An arginine on a target helix, with an aspartate and a second arginine close by, is the landmark of this site. The target is a DUF2258 domain-containing protein from Thermoproteota, possibly a single domain of it, and its partner is a 68-residue minibinder.

Target sequence: MPTLNTGLIIAGAYADKARRVLMAQVKGQVDTQEAIRAVGELNKMLFEVLVNEIKADKGDVVRIVIDYDIKDGQIKWNFDTLRLEFFKRVPDEEVNKKVRDALARALGS

Starting binder: GLENFTEEEIEAMIKLLEKRLEKKDLSEEKRKMIEEFIKYLKTGKVDDKELKEKIGKDIDAVFFEALN

Folding the sequences together gives this model.
Amino acid sequence: MPTLNTGLIIAGAYADKARRVLMAQVKGQVDTQEAIRAVGELNKMLFEVLVNEIKADKGDVVRIVIDYDIKDGQIKWNFDTLRLEFFKRVPDEEVNKKVRDALARALGS
Amino acid sequence: GLENFTEEEIEAMIKLLEKRLEKKDLSEEKRKMIEEFIKYLKTGKVDDKELKEKIGKDIDAVFFEALN
């Protein structure tokens, strides 16, 4: 059973990345209209998950993984297999305060 | 924006939306939105200010809203 796996991507790019991966994977197996229909179906679900449920910031990081099948020239998502790995960005201010503190200790500033 | 789509993908989007317009379950408002979005996909221009803003914010969201 084939799997769509985006790798780690910027959450705001989820739709673009899902489209790129699917189109490459199914090239020559379904026509472009069917692939675009299918990715639209997936992106509707991903919008509900990332935007409405998780409320991801566009700079957060995600990996999207879902299995699918191709039957009679049609892509059939197995939504029961949809999983996300989600990483919340630590605010830059918090991180860079630690950078300043560490540099002050190391350099005697 | 349209720069993230190939010509073939844009054609597929248009064909799917034209097929959606053949269904009788569309409100007049949604029919007009789909027609304006198709015009945008074909020409790069859209007259409706609200739709123009939505496309600029997230064209993929506009597409899945129009298709469903």

All structures and binding effects here are computed rather than measured, and may be mistaken.

That arginine is the target's Arg19. The binder's Asn4, Phe5, Glu9 and Asp60 gather around it. Binder helix 1 lies along the target's Thr32, Gln33, Ile36 and Arg37, while helix 4 reaches toward its Lys44 and Phe47. Each candidate edits the template, meaning the best design so far, and is compared with it.

## Candidate 1

What follows from changing the binder's threonine 6 to isoleucine and glutamate 8 to asparagine?

Prediction: The modelled interaction gets much weaker. Thr6, in a loop, only grazes the target's Arg20, while Glu8 hydrogen-bonds to and packs against its Thr32. The edited binder has no reliable placement, and the two effects cannot be separated.

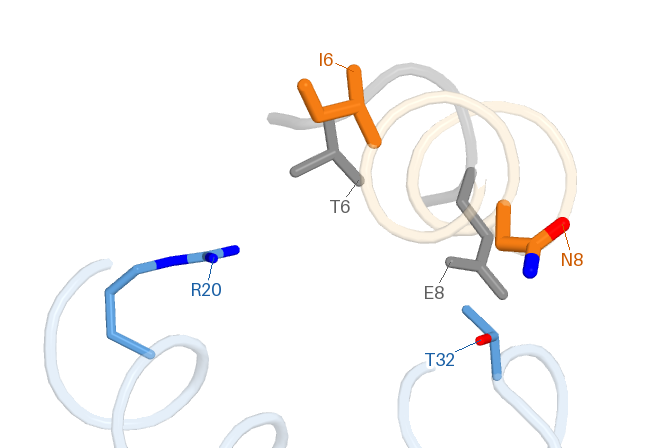
Threonine 6 to isoleucine and glutamate 8 to asparagine, overlaid on the template's pose near Arg20 and Thr32, with old side chains gray, new ones orange and target residues blue. Each close-up shows one of several predicted models, with close polar atoms joined by dashes; the text goes by what most predictions agree on, which may be fewer bonds.

## Candidate 2

How does leucine 16 to lysine fare in helix 1?

Prediction: It is computed to be strongly unfavorable. Leu16 rests against the target's Gln33, Ile36 and Arg37, and with lysine no convincing complex forms. A positive charge probably sits poorly between a hydrophobic side chain and an arginine.

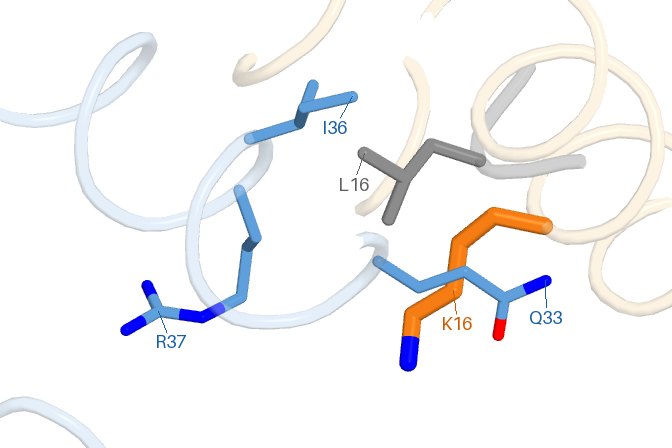
Leucine 16 to lysine, with target Gln33, Ile36 and Arg37.

## Candidate 3

What about asparagine 4 to glutamate with glutamate 8 to glutamine?

Prediction: This candidate is predicted to bind far worse. Asn4 hydrogen-bonds to the target's Asp16 and makes a backbone hydrogen bond with its Arg19, whereas Glu4 merely brushes them. Gln8 likewise loses the bond to target Thr32. An acid near Asp16 may be repelled, though neither edit is tested alone.

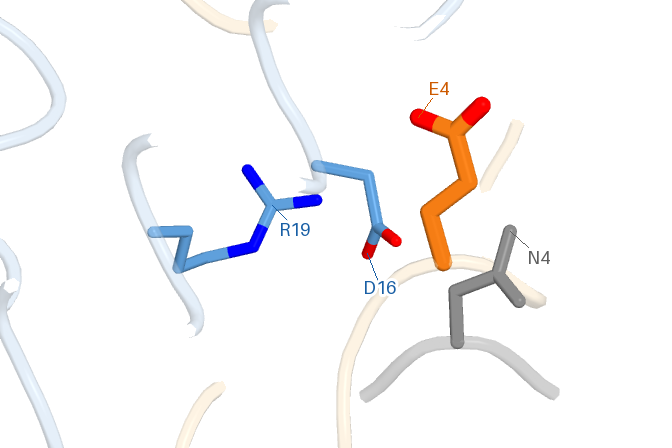
Asparagine 4 to glutamate, with target Asp16 and Arg19.

## Candidate 4

What does phenylalanine 63 to leucine do in helix 4?

Prediction: The modelled interaction gets stronger, and this becomes the template. Phe63 packs against the target's Ile36, which Leu63 hardly reaches, so the gain seems indirect. Binder Lys19 now hydrogen-bonds to target Gln33. Binder Asp60 shifts onto target Gly40, leaving Ala15, its salt bridge with Arg19 and the like charge of Asp16. The smaller side chain may let the helices settle differently.

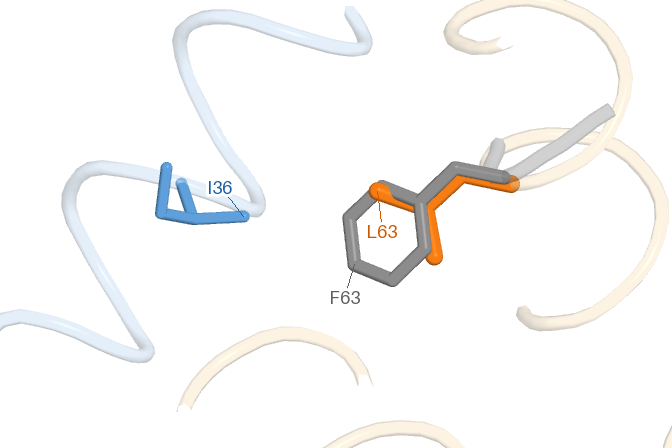
Phenylalanine 63 to leucine beside target Ile36, with the old binder overlaid on the new pose.

## Candidate 5

What happens with phenylalanine 5 to tryptophan and methionine 13 to valine?

Prediction: The pair is predicted to be highly deleterious, leaving the binding pose uncertain. In the template, Phe5 lies against the target's Arg19 and Met13 skims its Ile36. The larger ring might not fit, or valine, a poor helix former, might unsettle helix 1.

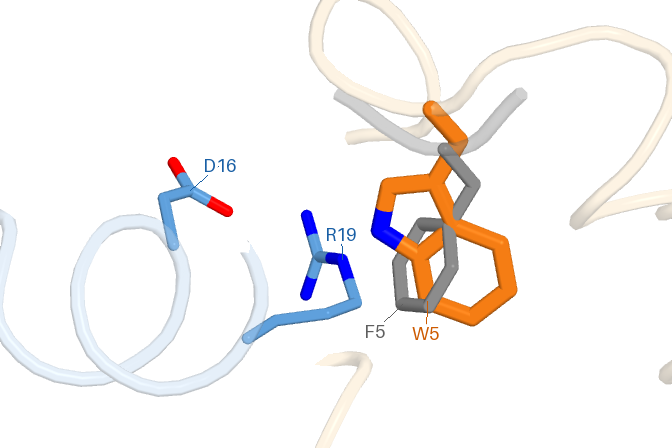
Phenylalanine 5 to tryptophan, with target Asp16 and Arg19.

## Candidate 6

How does helix 1 respond to alanine 12 to tyrosine?

Prediction: The binder is far less likely to bind, by the model. Ala12 nestles among the target's Thr32, Gln33 and Ile36, and with tyrosine no dependable pose emerges. The helices probably approach too closely here to admit a ring.

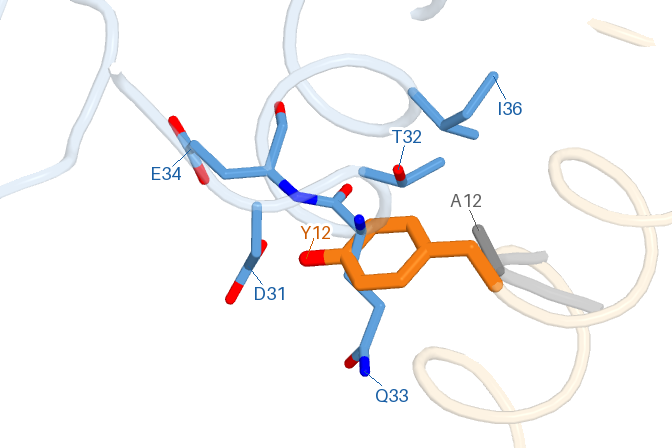
Alanine 12 to tyrosine, overlaid on the template's pose near target Thr32, Gln33 and Ile36.

## Candidate 7

What is the effect of leucine 16 to histidine?

Prediction: The modelled interaction weakens sharply. Leu16 packs against the target's Gln33 and Arg37 in this template, while the histidine version finds no settled position. Histidine is mostly uncharged, so together with the lysine result this suggests that leucine's shape or hydrophobicity matters.

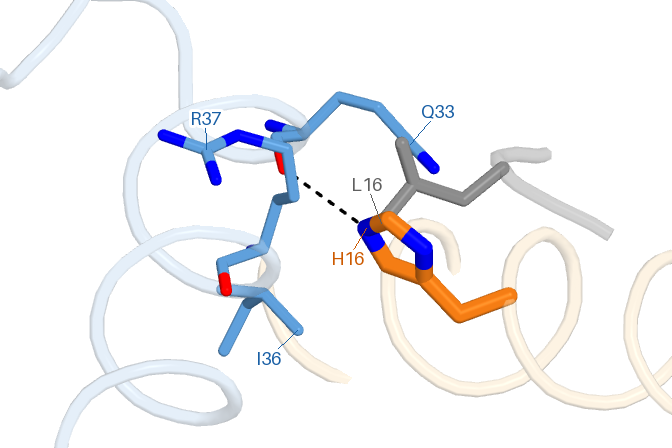
Leucine 16 to histidine, with target Gln33, Ile36 and Arg37.

## Candidate 8

Where does glutamate 9 to aspartate lead?

Prediction: The candidate is predicted to bind worse. Glu9, in helix 1, forms salt bridges with the target's Arg19 and Arg20. Asp9 keeps Arg20 and the packing on Ile36 but loses Arg19, probably because it is shorter. Binder Asp60 picks up Arg19, while binder Asn4 loses its backbone bond there.

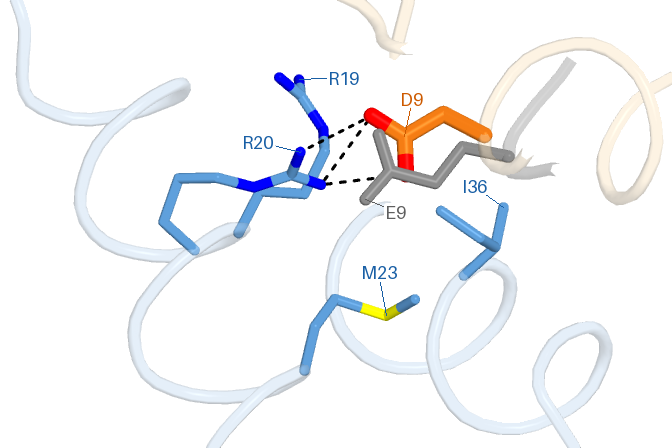
Glutamate 9 to aspartate, with target Arg19, Arg20, Met23 and Ile36.

## Candidate 9

How does phenylalanine 64 to asparagine play out in helix 4?

Prediction: The edit is computed to be very unfavorable. Phe64 lies against the target's Glu41 and Lys44, whose carbon stems can support a ring. Small, polar Asn64 only grazes target Gly40 and Asn43. The loss of packing seems to spread, as binder Asn4 releases target Asp16 and binder Glu9 releases target Arg20.

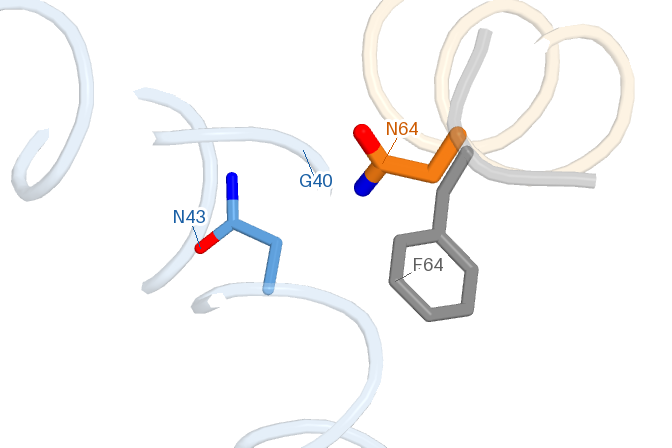
Phenylalanine 64 to asparagine near target Gly40 and Asn43, with the old binder overlaid on the new pose.

## Candidate 10

What comes of lysine 15 to isoleucine and lysine 57 to glutamine?

Prediction: The pair is predicted to be neutral, so the template stays. Ile15 packs against the target's Gln33 and Gln57 against its Phe47, as the lysines do. Neither contact appears to need a positive charge.

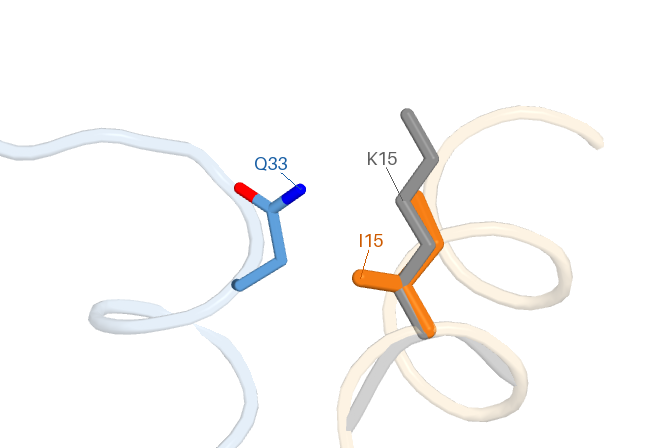
Lysine 15 to isoleucine, with target Gln33.

## Candidate 11

And aspartate 58 to methionine with phenylalanine 64 to leucine?

Prediction: The modelled interaction is about the same, and neither edit is kept. Met58, in a loop, retains the target's Phe47 and adds Asn43. Leu64 retains target Glu41 and Lys44 and adds Gly40. In this pairing, a hydrophobic side chain without a ring seems sufficient at 64.

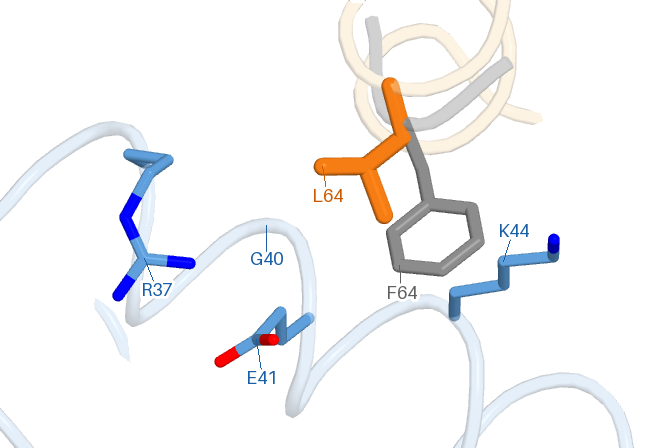
Phenylalanine 64 to leucine, with target Arg37, Gly40, Glu41 and Lys44.

## Candidate 12

What do glutamate 8 to leucine and glutamate 9 to arginine do together?

Prediction: Binding becomes much less likely, by the model, and no trustworthy pose remains. Leucine cannot make Glu8's hydrogen bond to the target's Thr32. Arginine puts a positive charge where Glu9 pairs with target Arg19 and Arg20, making repulsion a plausible cause, though the edits are not separated.

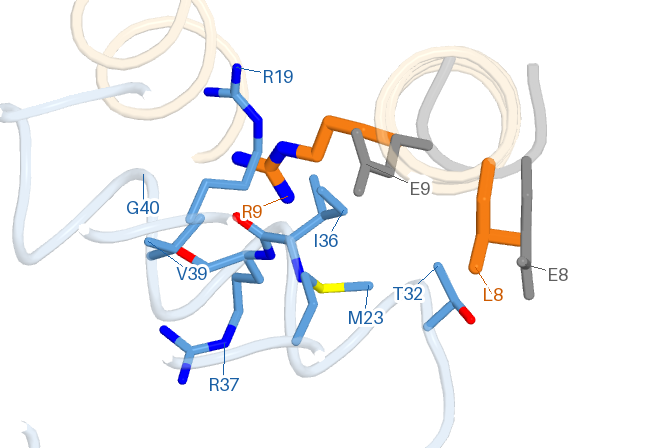
Glutamate 9 to arginine and glutamate 8 to leucine, overlaid on the template's pose near target Arg19, Thr32 and Ile36.

## Candidate 13

How do leucine 16 to phenylalanine and aspartate 58 to leucine fare?

Prediction: They are predicted to be strongly deleterious. The template's Leu16 meets the target's Gln33 and Arg37, and Asp58 meets its Phe47, but the new complex is ill defined. Phenylalanine is hydrophobic, so shape may matter at 16, although Leu58 could also be responsible.

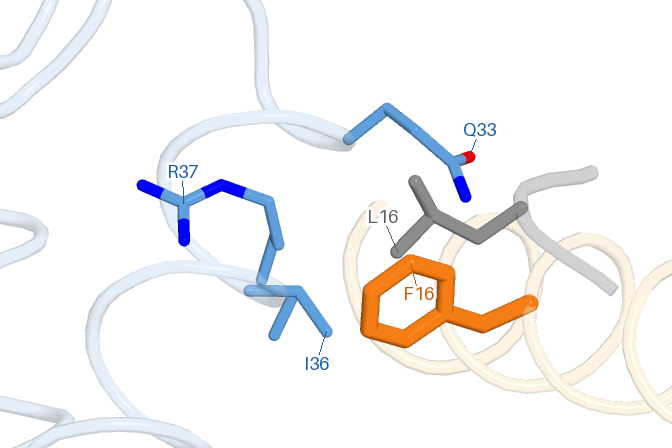
Leucine 16 to phenylalanine, with target Gln33, Ile36 and Arg37.

## Candidate 14

What results from glutamate 9 to valine with lysine 57 to phenylalanine?

Prediction: The modelled interaction gets weaker. Val9 still packs against the target's Ile36 but cannot form salt bridges, and Phe57 moves from target Phe47 to target Lys58. Binder Asp60 pairs with target Arg19 and binder Asp58 bonds to target Tyr14, apparently without making up the loss.

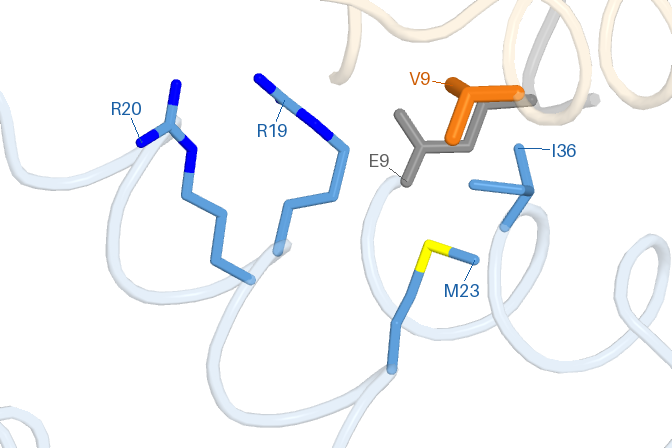
Glutamate 9 to valine, with target Arg19, Arg20, Met23 and Ile36.

## Candidate 15

What about asparagine 4 to aspartate and alanine 12 to lysine?

Prediction: This binder is predicted to bind much worse and has no clear pose. Aspartate brings a like charge to where Asn4 bonds with the target's Asp16. Lysine brings a long chain to Ala12's snug spot against target Thr32, Gln33 and Ile36. Either could account for the result.

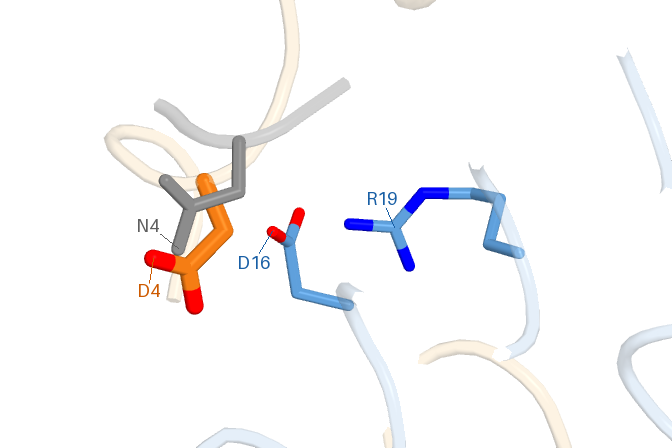
Asparagine 4 to aspartate, with target Asp16 and Arg19.

## Candidate 16

What does glutamate 8 to methionine do by itself?

Prediction: The edit is predicted to be neutral and is not carried forward. Met8 loses the hydrogen bond to the target's Thr32 and scarcely touches it, and binder Asn4 loses its bond to target Asp16. Both bonds appear dispensable here, which casts suspicion on the partner edits in earlier candidates that changed Glu8.

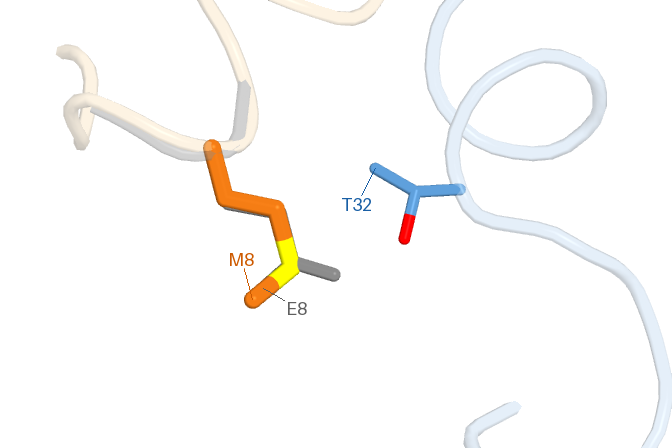
Glutamate 8 to methionine, with target Thr32.

## Candidate 17

How do aspartate 58 to asparagine and phenylalanine 64 to tyrosine turn out?

Prediction: The pair is computed to be favorable, and both edits join the template. Asn58 stays against the target's Phe47 and adds a hydrogen bond to the backbone of its Asn43. Tyr64 preserves the ring packing on target Glu41 and Lys44. The new bond may help, but neither edit can be credited alone.

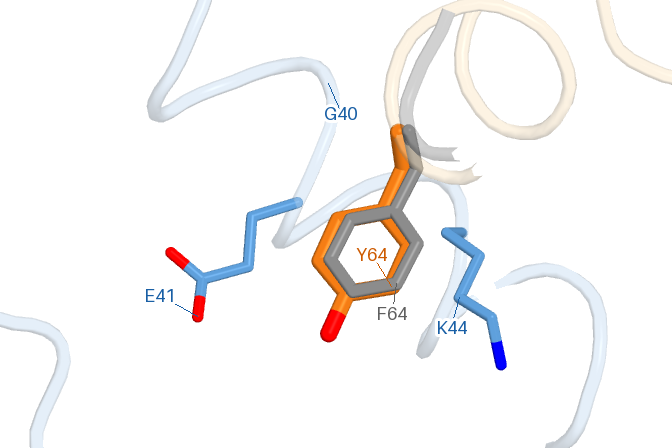
Phenylalanine 64 to tyrosine, with target Gly40, Glu41 and Lys44.

## Candidate 18

What follows from glutamate 9 to arginine with asparagine 58 to leucine?

Prediction: The modelled interaction is far weaker, with no credible placement. In this template Glu9 pairs with the target's Arg20 and packs against Met23 and Ile36. Arginine reverses that charge, while leucine removes the amide at 58 that can bond to target Asn43. Both may contribute.

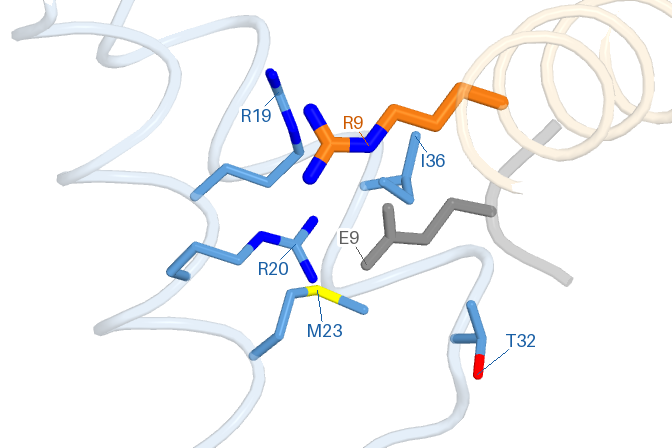
Glutamate 9 to arginine, overlaid on the template's pose near target Arg19, Arg20, Met23 and Ile36.

## Candidate 19

What is the effect of glycine 56 to glutamate and isoleucine 59 to proline?

Prediction: The pair is predicted to be beneficial and is kept. Neither position contacts the target consistently, before or after, though binder Leu16 regains its packing on target Ile36. The contacts do little to explain the gain. Glutamate may steady helix 3, or proline may suit the start of helix 4.

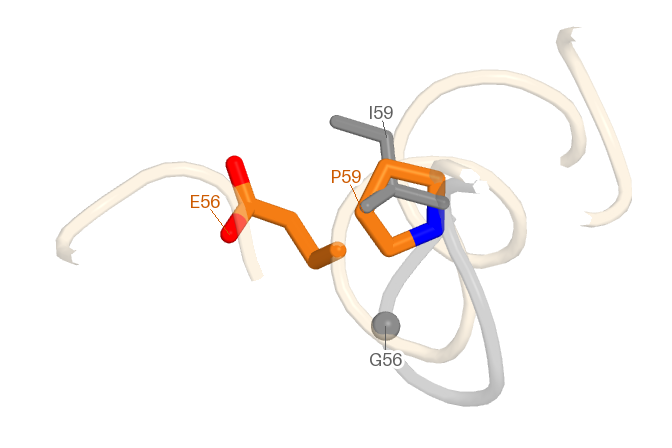
Glycine 56 to glutamate and isoleucine 59 to proline, with no target residue close enough to draw.

## The resulting design

Candidate 19 is the best overall. It carries Glu56, Asn58, Pro59, Leu63 and Tyr64, has a confidently modelled interface and is predicted to bind far better than the starting design.

Final binder: GLENFTEEEIEAMIKLLEKRLEKKDLSEEKRKMIEEFIKYLKTGKVDDKELKEKIEKNPDAVLYEALN

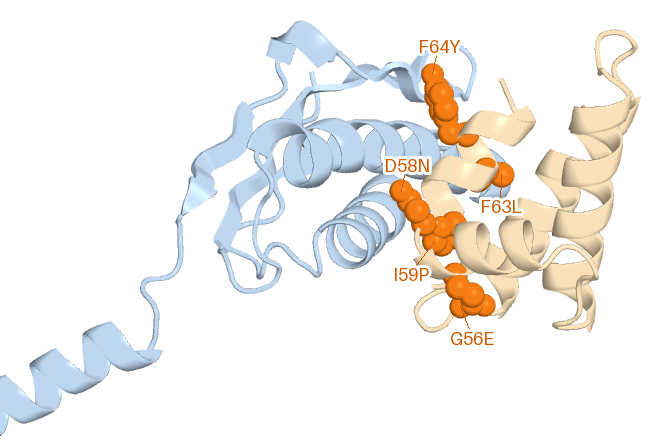
The final complex, with the target pale blue, the binder pale orange and side chains that differ from the start as orange spheres.

## What this target wants

The predictions favor a binder whose helix 1 fits closely against the target's Thr32, Gln33, Ile36 and Arg37, with a small alanine at 12 and leucine at 16. They favor glutamate at 9, which has the charge and reach to pair with target Arg19 and Arg20. The binder's Asn4 and Phe5 sit against target Asp16 and Arg19 respectively, though their replacements are tested only in pairs. In the final model, binder Asp60 also engages target Arg19 and Asn43.

At binder position 64, the predictions favor a sizeable hydrophobic or aromatic side chain, such as the tyrosine lying on target Glu41, Lys44 and Met45. They prefer leucine to phenylalanine at 63. Asn58 with Tyr64, and Glu56 with Pro59, are supported as pairs. Binder positions 8, 15 and 57 tolerate some substitutions.

The predictions argue against bulk at 12, lysine or histidine at 16, a shorter acid at 9 and a small polar residue at 64. On the evidence of paired edits, they also discourage an acid at 4, a ring at 16 and removing or reversing the charge at 9.